Target, the copper homeostasis protein CutC from an unclassified Mesoplasma: MKLEVIATSIVDVKAISQSQADRIEYCHTMVDGGLTPKIKEVKQALLLPDHQPINVMIRPNAKSFAYSWLAYQRMKWSVYQFAKTDVNGFVLGILKKGSNEVDEKRLKKLVKIAQKQSKELVFHRAIDQVPSYSQALDTLKSLGFKTILTTGGHQAITKNFTTLDQLQKMHKVIVMAGGGVNQDNAKEVSLHVDELHVGSSVRVNGWDSSIDIEKINQIKKLIEKG

Starting nanobody: QVQLQESGGGVVGPGGSLRLACAFSGRTSSIKLMAWFRQTPGEERDFVAAIFSEGGITSYGDFVEGRFTITRDNAKNTVNLQMNFLKPEDTADYYCAAVVDLDRPDKVDYWGQGTQVTVSS

A model of the two together, with the target as the first chain:
């Protein structure tokens, strides 16, 4: 099973490259829940030897997934600029104001830019705000999204296993579990999803601390069980 | 500083065409995004079209429905809006806008003075 780890710096990418993690999600900072990183930093990280595939967060602000006109233009610019680099793909999500349905029209424009350069697409945890997972996954599959990042609902992840099982059984997209995944629950969560995504739980002591390679490897060992 | 001046507004019948131009001057090499907005009395400014400084990337408001085309001529420091198949609903003041810093996506840095478009029978 694949394990994705959040990086917020070049130092993090270097540490993760020495671990058993399979993929990196690169964010600017987690103080605001993960924002678009600076392209210069990501380009430098891409030069590191033996780094895992890097997906870039495309999220201009933390206030809403129903973006203003300018925030949406910034997303388009970011996708365009990053698509010219060796990043593996993008992590993004746009919802319609009011209904919280997936904003297919706005997403279609971003998808076209990314697909021109064969970049993978992940719909992030905004998926947990949609009125219907089934309708959202239909839309995302038709747009060409590969993966969703989900907690399976509004509760702690270990209370959402029925929903996670239902999402996985739809076979429309890869279901990656994120939000509250740690050493204590990773094995159990892995039974209900396709991939795992971890953040602060694999750091020495919270988001302000460095990556702990052994914590990454411990989780990977738990989920690779034969 | 950046200065924006719109031109090309006027009166036209339904189904007609107009070409708006926005001349920009000053420190123009810093401009990342140029846009057109429109405003009817008593309403907020509506997004019409935008074009980035590179990549040929454009964006249009839903009401445009393929009728308008935005182009940018960096040699002449102009952004143009070709408006075809005009409807009475397109009657508005049209404003040119410039964004210098895309890292602050909630702020238009410069506005033009506006040019009036009237579509009347």
């Amino acid at each position: 099973m694949k394990l994705e780890v959040i990086a917020t710096s070049i130092v993090d990418v270097k540490a993760i490259s020495q671990s058993q993690a399979d993929r990196i999600e690169y964010c600017h900072t987690m103080v605001d829940g993960g924002l678009t990183p600076k392209i210069k930093e990501v380009k430098q990280a891409l030069l590191l030897p033996d780094h895992q595939p890097i997906n870039v967060m495309i999220r201009p602000n933390a206030k809403s997934f129903a973006y203003s006109w300018l925030a949406y233009q910034r997303m388009k610019w970011s996708v365009y600029q990053f698509a010219k680099t060796d990043v593996n793909g993008f992590v993004l999500g746009i919802l319609k104001k009011g209904s919280n349905e997936v904003d297919e029209k706005r997403l279609k424009k971003l998808v076209k830019i990314a697909q021109k350069q064969s970049k993978e697409l992940v719909f992030h945890r905004a998926i947990d705000q949609v009125p219907s997972y089934s309708q959202a996954l239909d839309t995302l599959k038709s747009l060409g999204f590969k993966t969703i990042l989900t907690t399976g609902g509004h509760q702690a992840i270990t209370k959402n296993f029925t929903t996670l099982d239902q999402l996985q059984k739809m076979h429309k997209v890869i279901v990656m579990a994120g939000g509250g995944v740690n050493q204590d629950n990773a094995k159990e969560v892995s039974l209900h999803v396709d991939e795992l995504h971890v953040g602060s739980s694999v750091r020495v002591n919270g988001w302000d601390s460095s990556i702990d390679i052994e914590k990454i490897n411990q989780i990977k060992k738990l989920i690779e069980k034969g | 500083q950046v200065q924006l001046q719109e031109s090309g507004g006027g009166v036209v019948g339904p189904g007609g065409s107009l070409r708006l131009a926005c001349a920009f001057s000053g420190r123009t090499s810093s401009i990342k995004l140029m846009a057109w907005f429109r405003q009817t009395p008593g309403e907020e400014r509506d997004f019409v079209a935008a074009i980035f400084s590179e990549g040929g990337i454009t964006s249009y408001g839903d009401f445009v429905e393929g009728r308008f085309t935005i182009t940018r001529d960096n040699a002449k420091n102009t952004v143009n809006l070709q408006m075809n198949f005009l409807k009475p609903e397109d009657t508005a003041d049209y404003y040119c806008a410039a964004v210098v810093d895309l890292d602050r996506p909630d702020k238009v840095d410069y506005w033009g003075q506006g040019t009036q478009v009237t579509v009347s029978s």

The site is mostly helical. The target offers the aromatic rings of Trp69, Trp77 and Tyr80, along with Leu70, Gln73 and the positive charges of Arg74, Lys76 and Lys84. The binder's Leu33, Ala35, Phe37 and Phe47 gather around target Trp69, while CDR2 and CDR3 cover the neighboring surface. Numbering is sequential along each chain and follows no antibody scheme. All structures and outcomes here are computed, not measured.

## Trial 1: I57L and R104T

The binder's Ile57, in CDR2, rests against target Tyr80, while Arg104 in CDR3 has no lasting contact. With both replaced, the design ranks higher and becomes the current lead. Leu57 keeps the Tyr80 contact, and Thr104 gains a backbone hydrogen bond to target Arg74. Removing a positive charge near that arginine may help, though either replacement could be responsible.

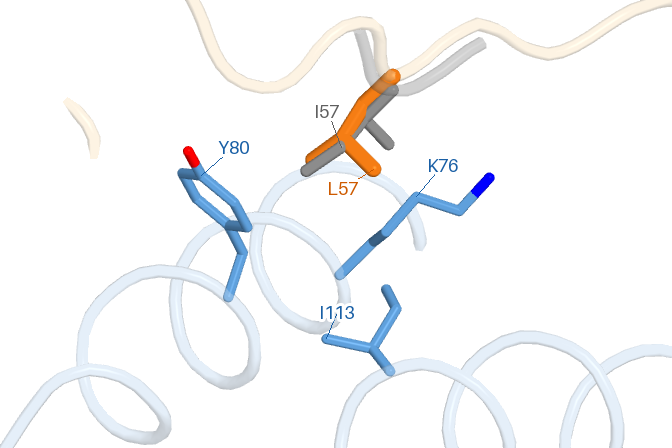
I57L with target Lys76, Tyr80 and Ile113; in close-ups the old side chain is gray, the new one orange and the target blue. Each close-up shows one of several predicted models, with close polar atoms joined by dashes; the text goes by what most predictions agree on, which may be fewer bonds.

## Trial 2: F52I and V100L

The binder's Phe52 lies across target Gln73, Lys76 and Trp77; Val100 makes no consistent contact. The pair outperforms the current lead in silico by a wide margin and is carried forward.

Ile52 touches only Trp77, and Leu100 stays off the target. Elsewhere, binder Asp103 gains a hydrogen bond to Trp77, Pro105 meets target Leu70, and Glu65 pairs with target Lys105, while binder residues 102 and 104 lose their backbone bonds to Arg74. The smaller side chain at 52 may let the loops resettle, but its effect is not isolated.

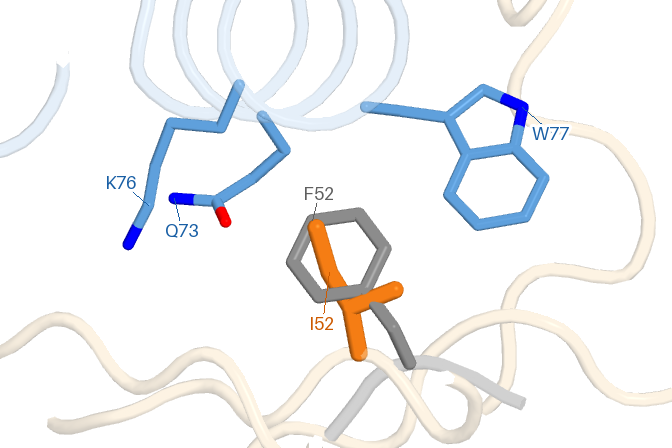
F52I with target Gln73, Lys76 and Trp77.

## Trial 3: D103V and K107R

The binder's Asp103 hydrogen-bonds to target Trp77 and, through its backbone, to Arg74. Lys107 only grazes target Leu70. These replacements are predicted to be very harmful and are dropped. Arg107 remains peripheral, and Val103 keeps the backbone bond but offers Trp77 only nonpolar contact. Losing a hydrogen-bond acceptor and a negative charge on this basic surface is the likelier cause.

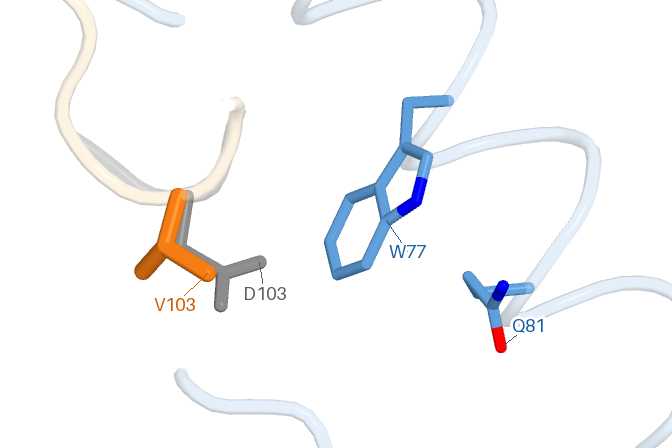
D103V with target Trp77 and Gln81.

## Trial 4: L33Q, I52V and D103E

In the current lead, Leu33 of CDR1 sits against target Trp69 and Gln73, Ile52 touches Trp77, and Asp103 bonds to Arg74 and Trp77. The variant ranks far lower and is discarded. It has no reliable modelled arrangement on the target. A polar group beside Trp69, a smaller contact with Trp77 and a longer acidic side chain could each contribute.

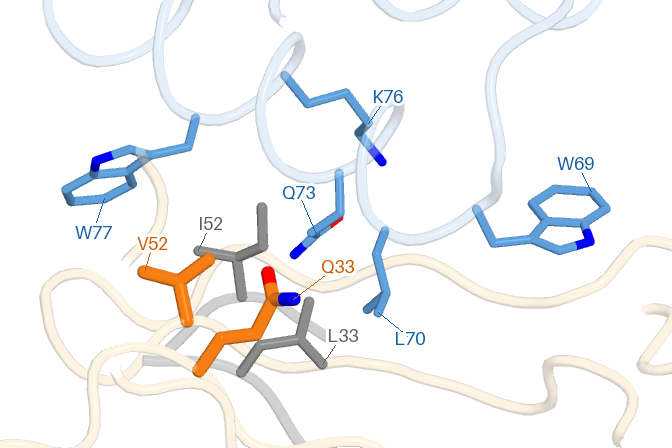
I52V and L33Q with target Trp69, Leu70, Gln73, Lys76 and Trp77.

## Trial 5: E54N, L57I and L102S

The binder's Glu54 lies along target Trp77 and Tyr80 and forms a salt bridge with Lys84. Leu57 now reaches target Ile113 as well as Tyr80, and Leu102 leans on Trp77. The result is greatly inferior by the score, so the current lead stays. The prediction cannot place this variant with confidence, perhaps because it gives up both a charge pair and nonpolar cover for Trp77.

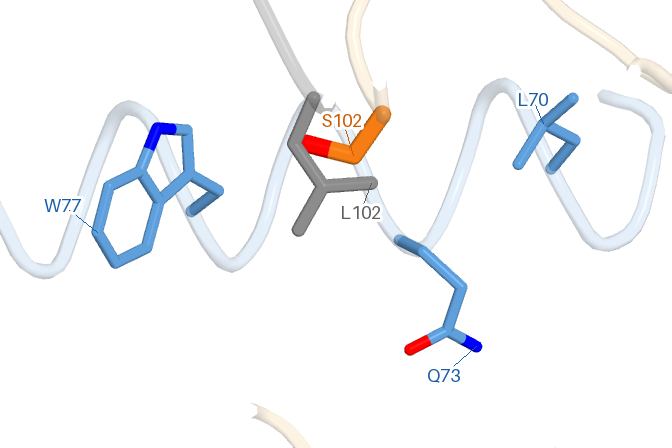
L102S, with the variant laid onto the earlier design's pose, beside target Leu70, Gln73 and Trp77.

## Trial 6: S53I, P105S and K107R

The binder's Ser53 has no regular partner, Pro105 contacts target Leu70 and Arg74, and Lys107 skims Leu70. This combination is expected to be a stronger binder and becomes the current lead.

Ile53 makes no lasting contact, Ser105 and Arg107 touch the target only lightly, and binder Glu65 loses its salt bridge to target Lys105. The contacts do not explain the gain. The presence of K107R here does suggest that D103V was the main liability in trial 3.

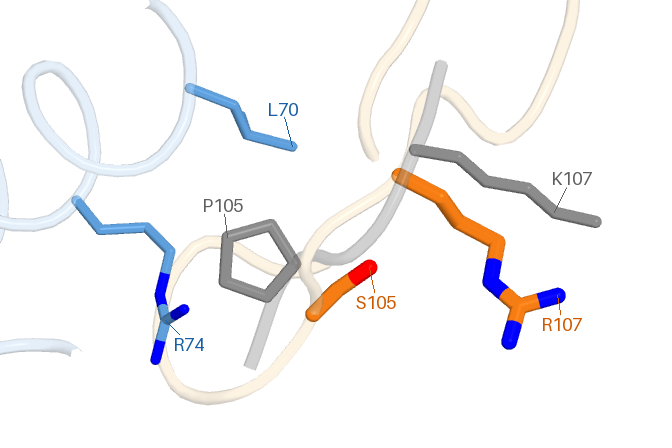
P105S and K107R with target Leu70 and Arg74.

## Trial 7: L33P and S59R

The binder's Leu33 adjoins target Trp69 and Gln73, and Ser59 hydrogen-bonds to Gln73 and Lys76. The variant underperforms severely in silico and is set aside. No dependable complex emerges. Proline may distort the backbone at 33, while arginine would bring bulk and positive charge close to Lys76.

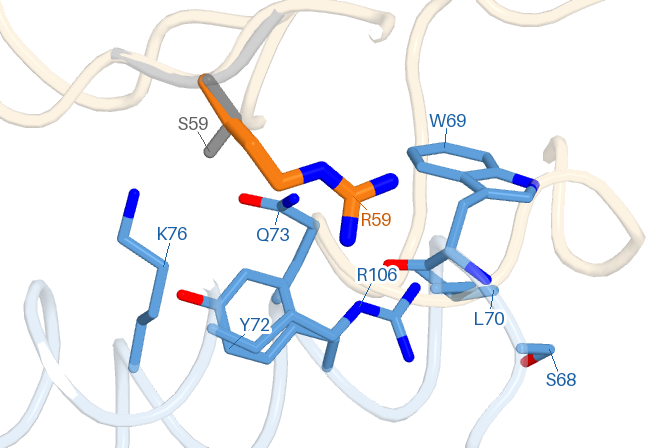
S59R, with the variant laid onto the earlier design's pose, amid target residues including Tyr72, Gln73 and Lys76.

## Trial 8: E54R and D106G

The binder's Glu54 spans target Trp77 and Tyr80 to pair with Lys84, whereas Asp106 merely brushes target Lys63 and Leu70. The design ranks lower and is not kept. Arg54 still touches Trp77 but loses Tyr80 and puts a positive charge near Lys84; Gly106 stays marginal. Turning an attraction into a repulsion probably accounts for much of the decline.

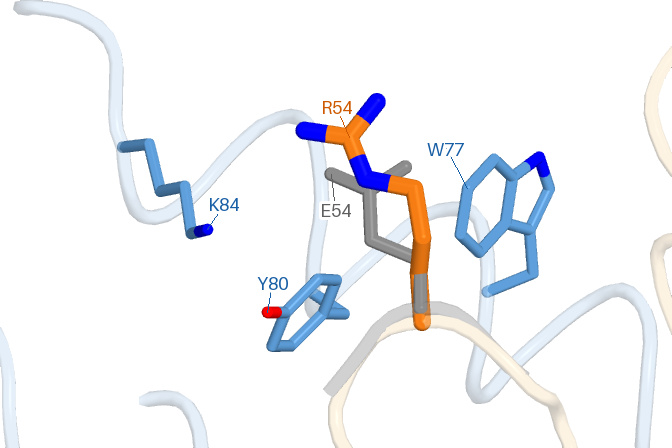
E54R with target Trp77, Tyr80 and Lys84.

## Trial 9: G55D, L57F and L102W

The binder's Gly55 just reaches target Tyr80, Leu57 contacts Tyr80 and Ile113, and Leu102 lies against Arg74 and Trp77. Together the replacements are predicted to be harmless, with no real gain, and the current lead stays.

Asp55 hydrogen-bonds to Trp77, Phe57 adds Lys76 and Trp77 to its contacts, and Trp102 adds Leu70, Gln73 and a backbone bond to Arg74. Binder Asp62 and Asp103 also gain salt bridges. However, binder Glu54 loses Tyr80 and Lys84, and Thr58 loses its backbone bond to Lys76. The new interactions seem only to offset those they displace.

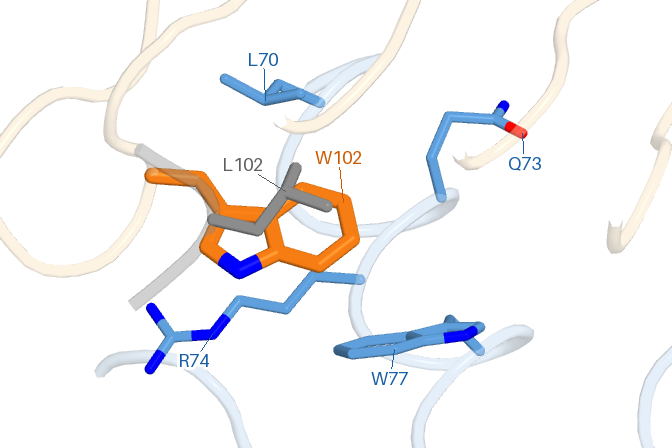
L102W, with the old binder laid onto the new pose, beside target Leu70, Gln73, Arg74 and Trp77.

## Trial 10: L33R and D103S

The binder's Leu33 covers part of target Trp69 and Gln73, while Asp103 holds Arg74 and Trp77 by hydrogen bonds. A much weaker binder is expected from this pair, which is dropped. Its placement on the target is uncertain. Arginine probably suits the nonpolar cluster around Trp69 poorly, and serine lacks aspartate's charge and reach.

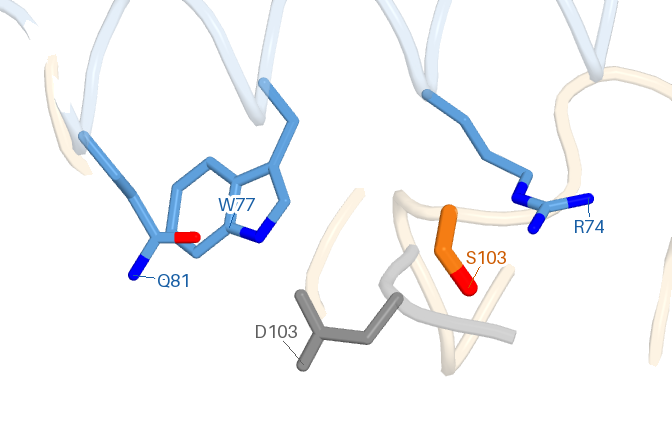
D103S, with the variant laid onto the earlier design's pose, beside target Arg74, Trp77 and Gln81.

## Trial 11: L57I and T104R

These replacements reverse trial 1. The binder's Leu57 touches target Tyr80 and Ile113, and Thr104 is now only lightly in contact with Arg74. The reversal is inferior by the score and is not adopted. Ile57 keeps Tyr80 but trades Ile113 for Lys76, and Arg104 only grazes Arg74. Leucine's branching farther from the backbone may suit the reach to Ile113, although the restored positive charge could also matter.

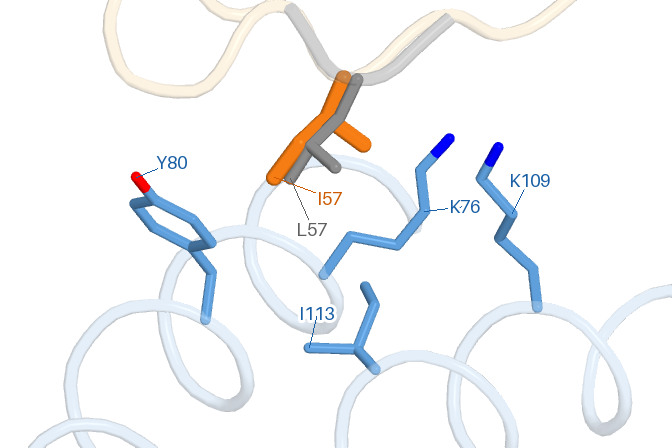
L57I with target Lys76, Tyr80, Lys109 and Ile113.

## Trial 12: D103R and D106T

The binder's Asp103 bonds to target Arg74 and Trp77, while Asp106 sits at the fringe near Lys63 and Leu70. The variant underperforms in silico, leaving the current lead in place. Arg103 retains the backbone bond to Arg74 but loses Trp77, and Thr106 brushes Leu70. The missing hydrogen bond and the loss of two negative charges facing a basic surface are plausible causes.

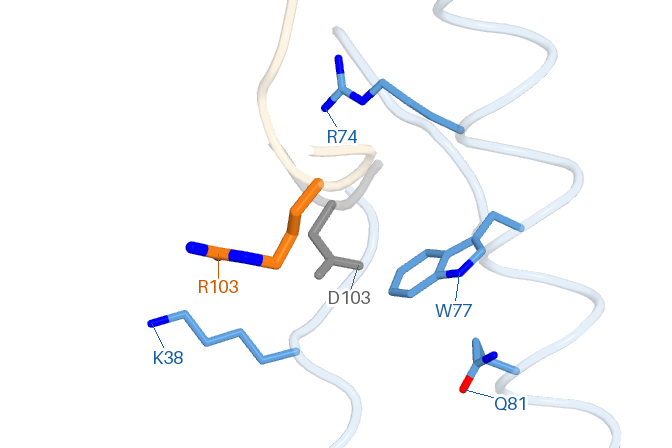
D103R with target Lys38, Arg74, Trp77 and Gln81.

## Trial 13: G55L and L102F

The binder's Gly55 makes slight contact with target Tyr80, and Leu102 rests on Arg74 and Trp77. The design ranks far lower and is discarded.

Leu55 lies against Trp77 and Tyr80, and Phe102 adds Leu70 and a backbone bond to Arg74. Yet binder Glu54 loses Tyr80, and Leu57 loses both Tyr80 and Ile113. Since an even larger ring at 102 is accommodated in trial 9, the likelier problem is Leu55 pushing its neighbors away from the tyrosine.

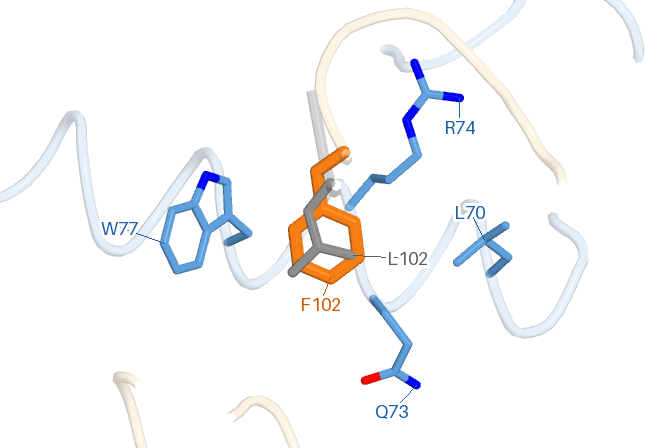
L102F with target Leu70, Gln73, Arg74 and Trp77.

## Trial 14: S59E and V99A

The binder's Ser59 hydrogen-bonds to target Gln73 and Lys76, and Val99 touches Leu70. The pair is predicted to be harmful and is not kept. Glu59 contacts target Tyr72 and Gln73 and forms salt bridges with Lys76 and Lys109, and binder Lys32 reaches Trp77, but Ala99 leaves Leu70. Salt bridges must repay the cost of shedding water, and these may not make up for the lost nonpolar contact.

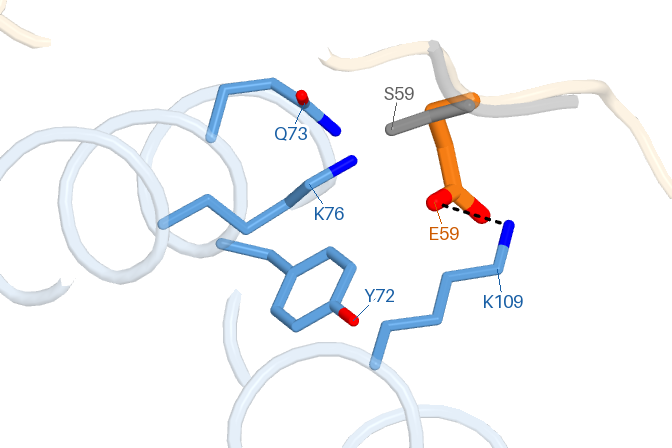
S59E with target Tyr72, Gln73, Lys76 and Lys109.

## Trial 15: G55A and D103G

The binder's Gly55 skims target Tyr80, and Asp103 bonds to Arg74 and Trp77. This variant is expected to be a weaker binder, so the current lead stands. Ala55 meets Tyr80 while binder Glu54 loses it, as happens with every side chain tried at 55. Gly103 keeps only the backbone bond to Arg74. Crowding at the tyrosine and the lost Trp77 bond may both count.

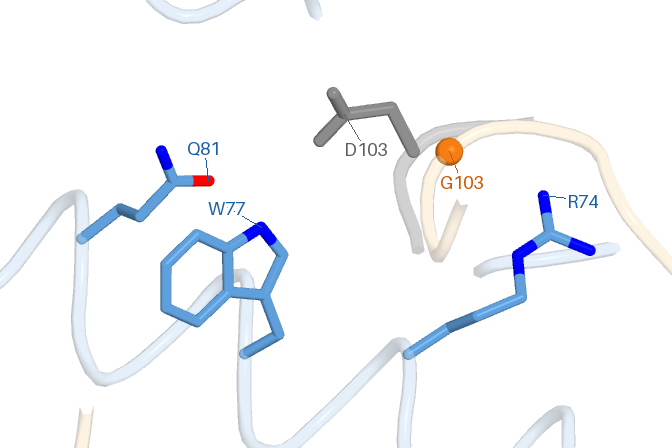
D103G with target Arg74, Trp77 and Gln81.

## Trial 16: E54D and L57I

The binder's Glu54 contacts target Trp77, Tyr80 and Lys84, while Leu57 bridges Tyr80 and Ile113. The design is inferior by the score and is dropped. Asp54 touches only Trp77, and Ile57 only Tyr80. Both replacements preserve chemical character, but aspartate appears too short for the salt bridge, and isoleucine again misses Ile113.

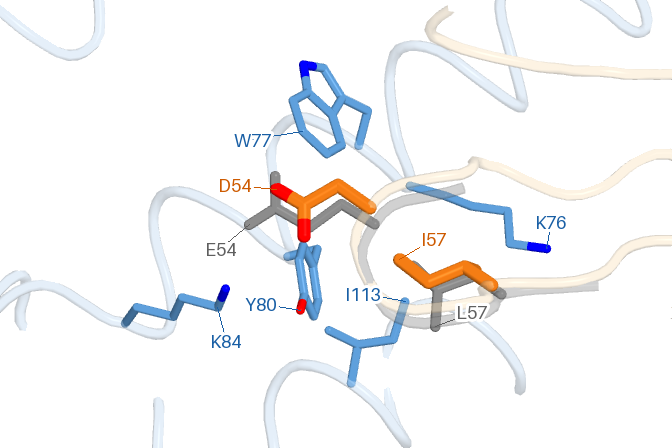
E54D and L57I with target Lys76, Trp77, Tyr80, Lys84 and Ile113.

## Trial 17: E54D and R107D

The binder's Glu54 runs past target Trp77 and Tyr80 to Lys84, and Arg107 lightly touches Leu70. The variant ranks lower and is not carried forward. Asp54 again keeps only Trp77, Asp107 remains peripheral, and binder Asp103 loses its hydrogen bond to Trp77. The repeated pattern suggests that position 54 needs length as well as charge.

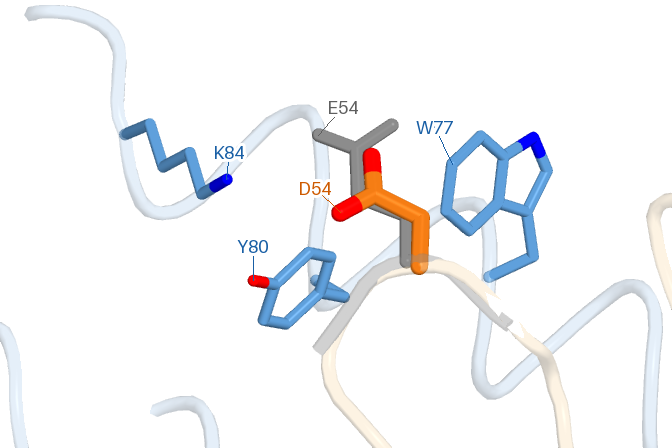
E54D with target Trp77, Tyr80 and Lys84.

## The resulting design

The best design overall comes from trial 6 and carries F52I, S53I, I57L, V100L, R104T, P105S and K107R. It ranks far higher than the start, and its interface is predicted with confidence.

Final sequence: QVQLQESGGGVVGPGGSLRLACAFSGRTSSIKLMAWFRQTPGEERDFVAAIIIEGGLTSYGDFVEGRFTITRDNAKNTVNLQMNFLKPEDTADYYCAAVLDLDTSDRVDYWGQGTQVTVSS

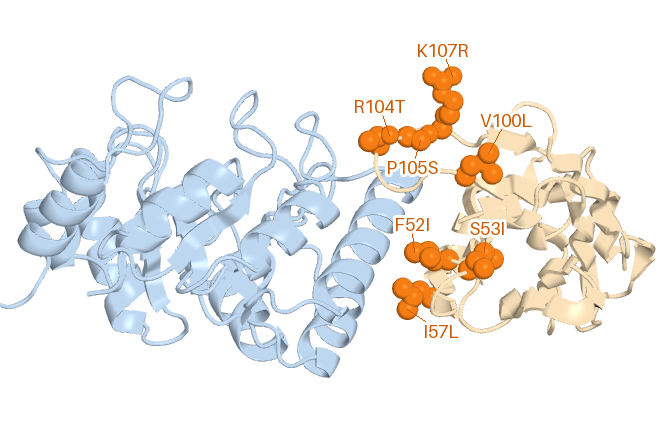
The whole final complex, with the target pale blue, the binder pale orange and the side chains that differ from the start as orange spheres.

## What the target asks of a binder

The predictions favor nonpolar cover for the target's aromatic rings. Binder Leu33, Ala35, Phe37, Phe47 and Val108 surround Trp69; Ile52 and Leu102 lie against Trp77; and Leu57 links Tyr80 with Ile113. Val99 adds contact with Leu70.

At the polar positions they favor glutamate at 54, long enough to reach target Lys84, and aspartate at 103, which accepts a hydrogen bond from Trp77 while its backbone bonds to Arg74. A small serine at 59 serves Gln73 and Lys76, supported by the backbone of Thr58, and glycine at 55 leaves room around Tyr80.

The predictions disfavor positive charge at 54, 59 or 103, polar residues or proline at 33, a shorter acid at 54, isoleucine at 57, and added bulk that displaces existing contacts. Because the replacements come in groups, these preferences are inferences, firmest where the same pattern recurs.